The target is a probable molybdenum cofactor guanylyltransferase from Ignavibacteriota.

Target sequence: MLTIAILAGGESRRMGQDKALLQWNGESLLERTVRTAKSTGEPVLVVGRSEPEGWPFAEVQFATDAYPRIGPLGGLETALTLSGSDICLISCDLPLLSVEALRWLISHAPHDTDTHGLICKNQGRLEPLFSLYSSACLPLIGRQRQDQDYALRNLLGRGNFAYADLPLNFWQDLTNVNNPQDWQRLTKR

Starting minibinder: QKASEQEFELLILIILQFFEGEDITEEQMELFKEYLKKELKKFGIEGEKADKLIEAIVKAAKDNDDKEELEEALEEILEKYANQ

Predicted structure:
Amino acid sequence: MLTIAILAGGESRRMGQDKALLQWNGESLLERTVRTAKSTGEPVLVVGRSEPEGWPFAEVQFATDAYPRIGPLGGLETALTLSGSDICLISCDLPLLSVEALRWLISHAPHDTDTHGLICKNQGRLEPLFSLYSSACLPLIGRQRQDQDYALRNLLGRGNFAYADLPLNFWQDLTNVNNPQDWQRLTKR
Amino acid sequence: QKASEQEFELLILIILQFFEGEDITEEQMELFKEYLKKELKKFGIEGEKADKLIEAIVKAAKDNDDKEELEEALEEILEKYANQ
Repeated sequence: MLTIAILAGGESRRMGQDKALLQWNGESLLERTVRTAKSTGEPVLVVGRSEPEGWPFAEVQFATDAYPRIGPLGGLETALTLSGSDICLISCDLPLLSVEALRWLISHAPHDTDTHGLICKNQGRLEPLFSLYSSACLPLIGRQRQDQDYALRNLLGRGNFAYADLPLNFWQDLTNVNNPQDWQRLTKR
Repeated sequence: QKASEQEFELLILIILQFFEGEDITEEQMELFKEYLKKELKKFGIEGEKADKLIEAIVKAAKDNDDKEELEEALEEILEKYANQ
């Protein structure tokens, strides 16, 4: 059982506005991310915000991050706890993410092993916010949080993870929006 | 085989984001060059011409520590080929 969890917590101040609600062709980044995730047929959970005004999708759960001050580790713990399932964890700052790239990630789930998940490597770099996490991570995350060790990346050293390199044809899919210049370049015509 | 203007802008963004990373390893650089070869083919750029363009991109990244300066250099380099 797998749930796609989208981290949409408010750490978007560098953009001068809420990044998740940035509009492109009449659709917010959050709407775009959710539409892509729903296309996989998997359940979708948005963590770190309430449902925006005028939200167009039925059957999408929104949840407040139970640990809002510790970043993505808290969001992952919230997603694993609420869903009771394995998590495909993605951020909402990937405007070019395709369903094909997301299906590629999901197809690599190590369901029948003692692994705690699979970590995508993009351009040779670890991408914890485009990766799979087993429900078996919950005890490890709880321990890490109790140790006041809040970096999601440090979970990788506490558990047993597999790794997979993102195919070159999907590198553009993980182009993210971190600042106004990135956004201007993507929307420039 | 001509790419759209949006494909050029996306390529520039990907190059900028790659070189924003710290401590680029030889393995990461080789993967990046492989990616560039694939993308340049969409612009009709292959073989020795592609190799020279890739060398120019890498050199521009070494010569320009500032993101805005690198962006300007990349736009010049890539516009040369887009106008052909």

All structures and effects on binding described here come from computation, not measurement.

What does Q6L do in the binder's first helix? It scores about level with the parent, the best design so far, and is not kept. Q6 hydrogen-bonds to the backbone of target L186 and rests against R189. Leucine cannot make that bond and lies against target K188 instead, apparently an even trade.

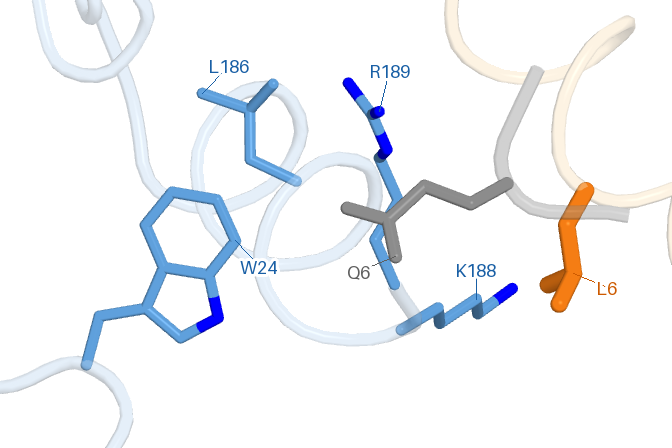
Q6L near target W24, L186, K188 and R189, with the old side chain gray, the new one orange and target residues blue. Throughout, dashed lines are the polar contacts of just the one model drawn; the description keeps to bonds found in a majority of the models.

How does the loop edit E46S fare? It is expected to make little difference, and the parent stays. Neither glutamate nor serine has a lasting contact with the target here.

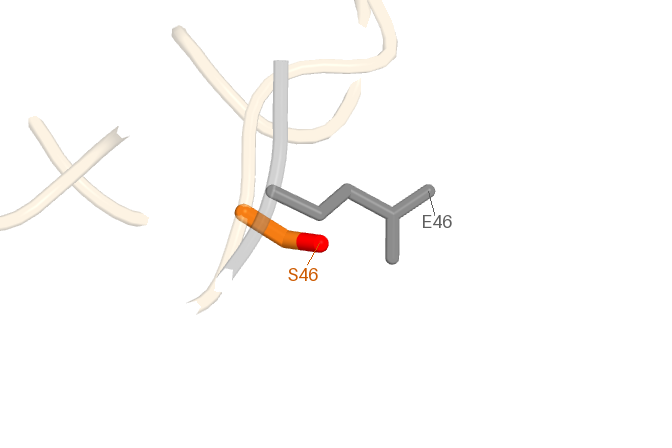
E46S, with no target residue close enough to draw.

What happens with G21N+L31D? The pair is expected to hurt and is dropped. In the parent, loop residue G21 only grazes target R125, while L31 in helix 2 packs against target W171. The candidate has no reliable pose. A carboxylate may suit the tryptophan poorly, but this pair cannot separate the two edits.

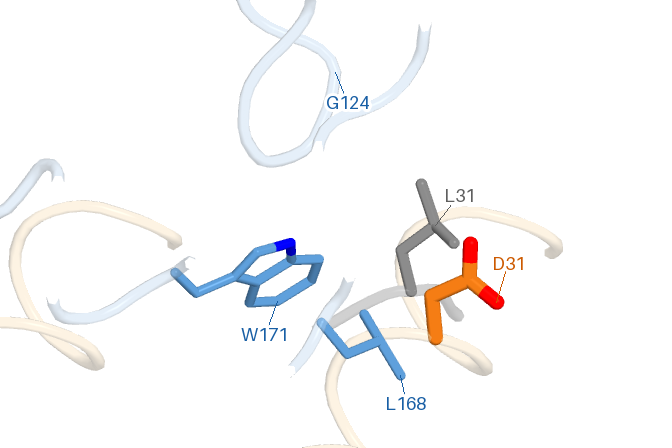
L31D beside target G124, L168 and W171.

And I14E, in helix 1? It scores below the parent and is set aside. I14 lies against target Q172, whereas the glutamate version cannot be placed with confidence. The likely cost is putting a charge where a nonpolar side chain was packed.

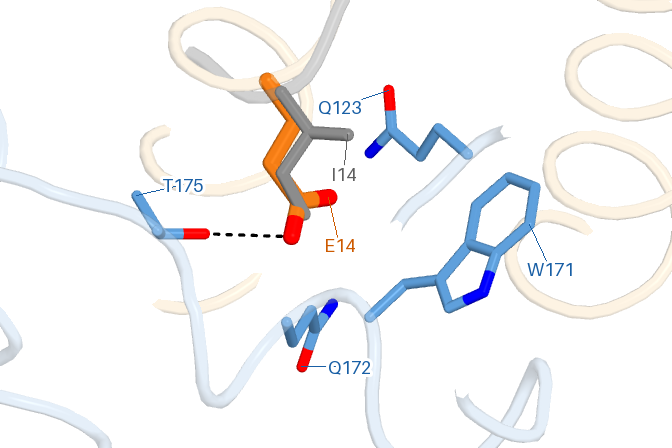
I14E among target Q123, W171, Q172 and T175.

Where does F18I+F32W land? It scores far below the parent, which stays. F18 in helix 1 packs on target Q123 and R125 and hydrogen-bonds to R125 through its backbone, while F32 in helix 2 just brushes target W171. With no dependable pose, the lost ring at 18 and the added bulk at 32 both remain suspects.

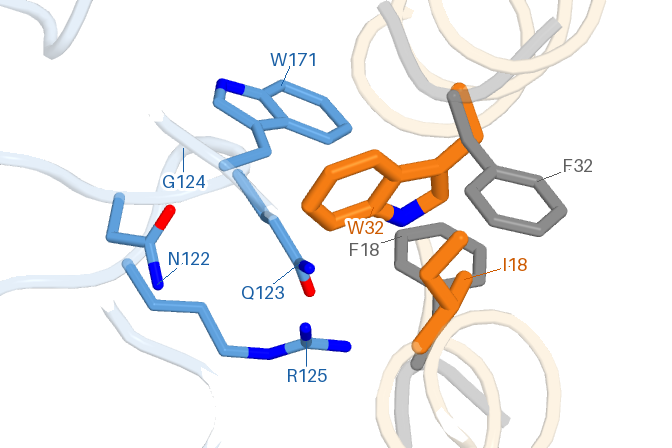
F18I+F32W overlaid on the parent's pose, near target N122, Q123, G124, R125 and W171.

What comes of K2E+E9D+L10I, all in helix 1? This candidate scores above the parent and replaces it. Position 2 has no steady contact either way. E9 forms a salt bridge with target R185, while the shorter D9 packs against and bridges both R185 and K188. I10 keeps the contact with target L96 but gives up those L10 made with Q172 and T175. The extra charge pairing could explain the gain, though no edit is tested alone.

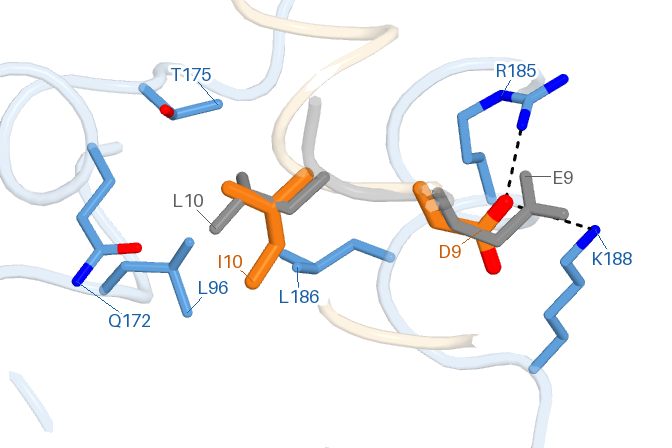
L10I and E9D with target L96, Q172, T175, R185, L186 and K188.

Does I24A+L31Q change the prediction? It scores roughly even with the parent and is not adopted. Loop position 24 skims target R125 before and after. Q31 packs on target L168 and W171 just as leucine does, suggesting that an uncharged polar side chain of enough length can serve here.

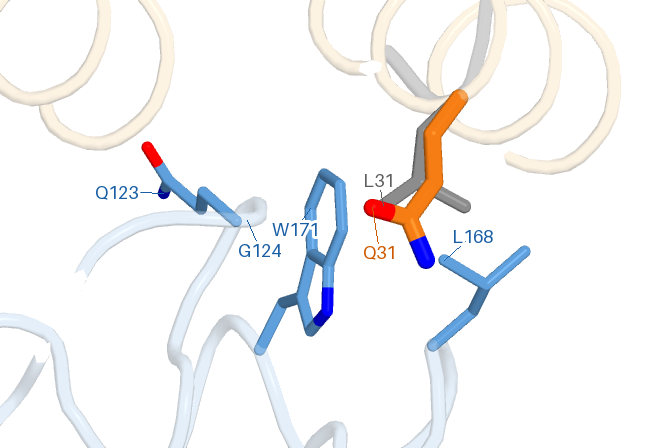
L31Q near target Q123, G124, L168 and W171.

How does L13F+K67H+E75M compare? It is expected to hurt badly and is discarded. In the parent, L13 in helix 1 nestles against target T175, D182 and R185, while K67 and E75 in helix 4 form salt bridges with D182 and R185, respectively. No trustworthy pose emerges after the edits. Phenylalanine may crowd the site, and mostly neutral histidine and nonpolar methionine are poor substitutes for charges, but their shares of the loss are unknown.

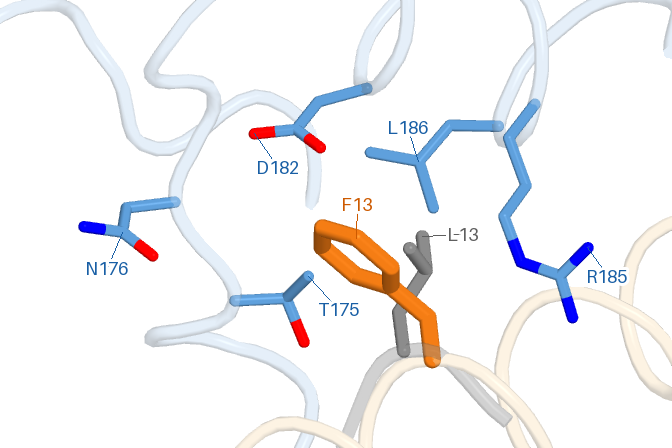
L13F amid target T175, N176, D182, R185 and L186.

What about K67R alone? It is expected to help and is carried forward. Arginine keeps the salt bridge to target D182, and binder Q17 picks up a hydrogen bond to the same aspartate. Arginine's longer reach and broad charged tip may offer a better pairing geometry.

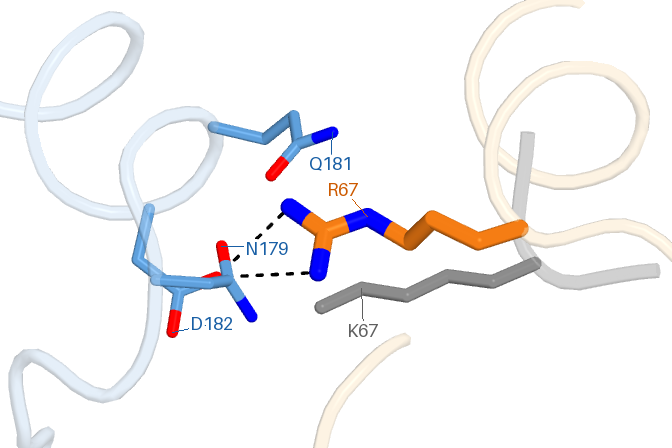
K67R facing target N179, Q181 and D182.

What is the effect of I12F+Y35M? The candidate scores far below the parent and goes no further. Position 12 in helix 1 still packs on target R185, and position 35 in helix 2 on L168 and W171. Elsewhere, binder L13 loses target T175, F18 loses Q123, and L31 trades W171 for Q123. Added bulk at 12 or the missing ring at 35 may shift how the helices sit.

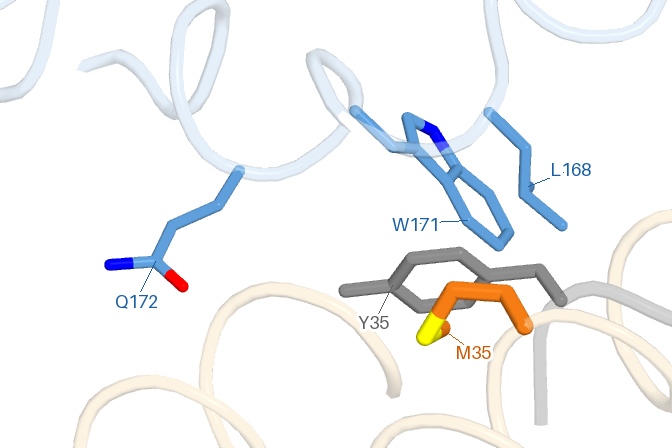
Y35M beside target L168, W171 and Q172.

How does D9E+E75L turn out? No real change is expected, so the parent stands. E9 bridges both target R185 and K188, as D9 does, though it no longer packs on K188. L75 gives up the salt bridge to R185, and binder Y35 slips off target L168. Either acid seems workable at 9, and the bridge from 75 looks dispensable in this setting.

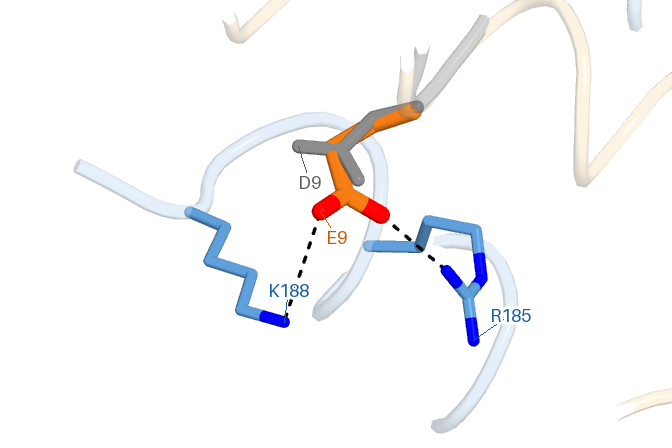
D9E with target R185 and K188.

What do I14V+Y35F do together? They score above the parent, and both are kept. The smaller V14 still rests on target Q172. F35, lacking tyrosine's hydroxyl, keeps target W171 and exchanges L168 for Q172, while binder E39 gains a hydrogen bond to Q172. Trimming these nonpolar and aromatic side chains may let the helices settle around Q172, but neither edit can claim the gain alone.

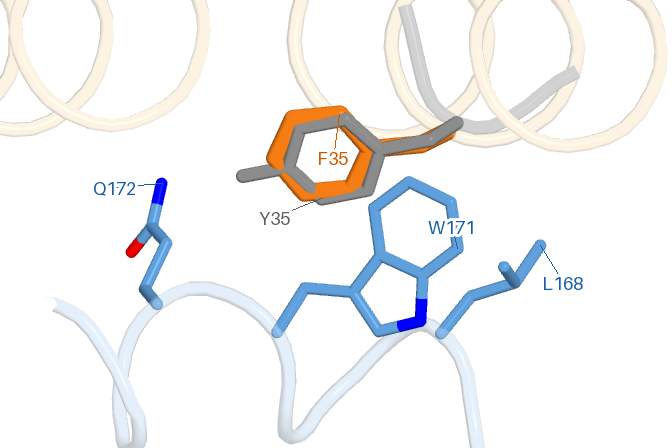
Y35F near target L168, W171 and Q172.

What follows from Q1S+Q6L? The pair is expected to help and becomes the parent. The terminal position 1 makes no stable contact in either form. In this background Q6 only brushes target W24 and L186, whereas L6 packs against R189. Leucine may now add packing with no hydrogen bond to sacrifice. Still, Q6L alone was neutral earlier, so a role for Q1S cannot be excluded.

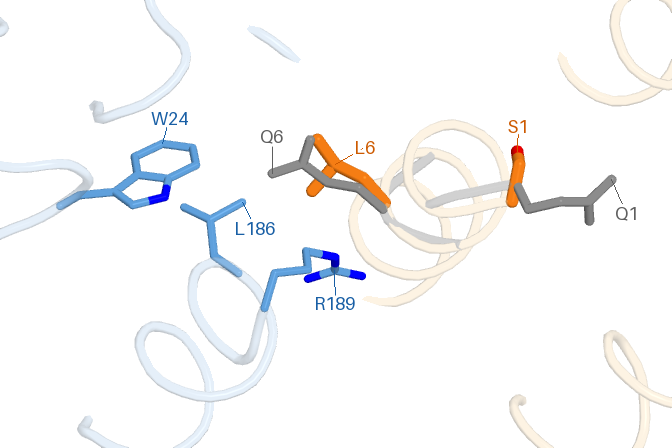
Q6L and Q1S, with target W24, L186 and R189.

How does L31D do by itself? It scores below the parent and is rejected. Aspartate still touches target W171, as leucine does, so the contacts alone do not explain the drop. Since glutamine was tolerated alongside I24A, the trouble is probably aspartate's charge, short reach or weak helix preference rather than polarity as such.

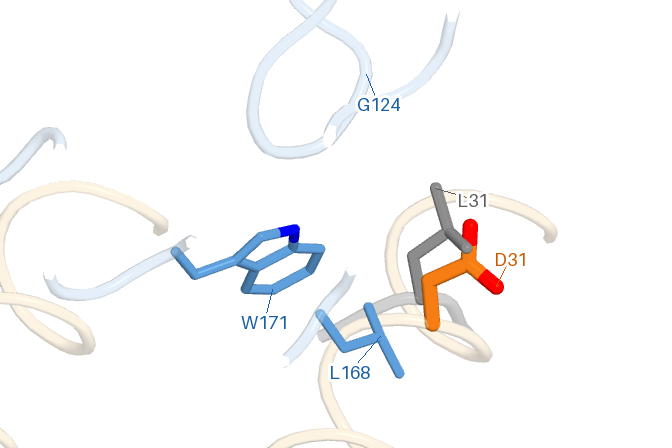
L31D on its own, near target G124, L168 and W171.

What of L31D+A73K+E75D? This combination is expected to hurt, leaving the parent in place. D31 again touches target W171. In helix 4, position 73 stays clear of the target, and D75 keeps the salt bridge to target R185 but loses the packing against it. Binder Q17 and Q28 gain packing on target T175 and G124, respectively. L31D, unfavorable alone, may be enough to account for the result.

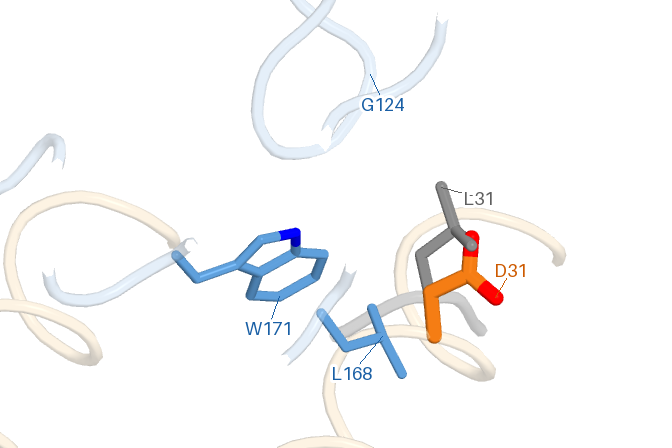
L31D in the triple edit, with target G124, L168 and W171.

Where does F18S+F32L+L78F stand? It scores below the parent and is not retained. S18 keeps the backbone hydrogen bond to target R125 but replaces ring packing on Q123 with a hydrogen bond. L32 scarcely reaches target W171, on which F32 packs, although binder V14 gains a contact there. Position 78 in helix 4 has no steady contact before or after. Lost aromatic packing is a plausible cause, though F78 could also disturb the binder's fold.

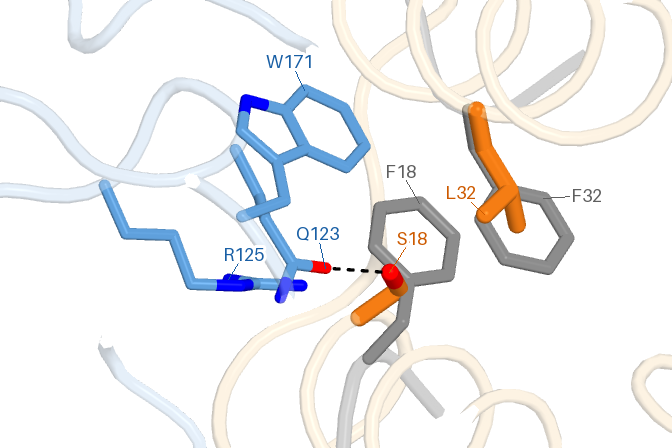
F18S and F32L near target Q123, R125 and W171.

The best design overall carries Q1S+K2E+Q6L+E9D+L10I+I14V+Y35F+K67R. It scores far above the starting design and has a confidently predicted interface.

Final sequence: SEASELEFDILILVILQFFEGEDITEEQMELFKEFLKKELKKFGIEGEKADKLIEAIVKAAKDNDDREELEEALEEILEKYANQ

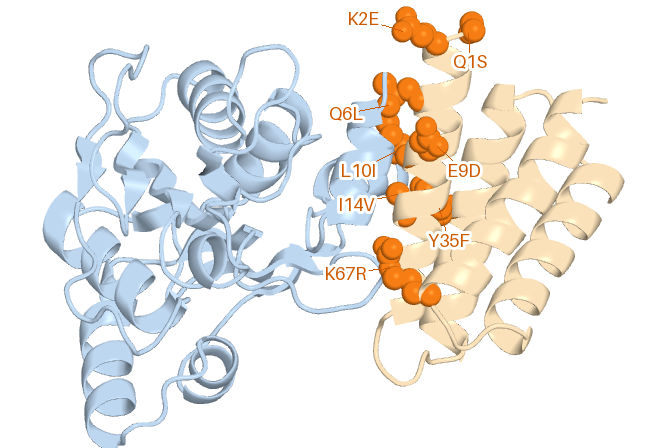
The whole final complex, with the target pale blue, the binder pale orange and side chains that differ from the start as orange spheres.

For this target, the predictions favor nonpolar packing bordered by complementary charges. Binder helix 1 supplies compact aliphatic side chains: L6 on target R189, I10 on L96 and Q172, I12 on R185, V14 on Q172, and L13 on T175, D182, R185 and L186. Binder F18 lies on target Q123 and bonds to R125 through its backbone. From helix 2, L31 and the rings of F32 and F35 gather on target W171, while Q28 and E39 hydrogen-bond to the target's G124 backbone and Q172, respectively.

Among the charges, the predictions favor an acid at binder position 9 facing target R185, K188 and R189, and arginine over lysine at 67 facing target D182. Binder E71 and E75 also pair with R185, though E75 appears replaceable.

They argue most directly against glutamate at binder position 14 and aspartate at 31. Aromatic bulk at 12 or 13, replacing F18 or F32, and methionine at 35 also look risky, but that evidence comes only from combined edits.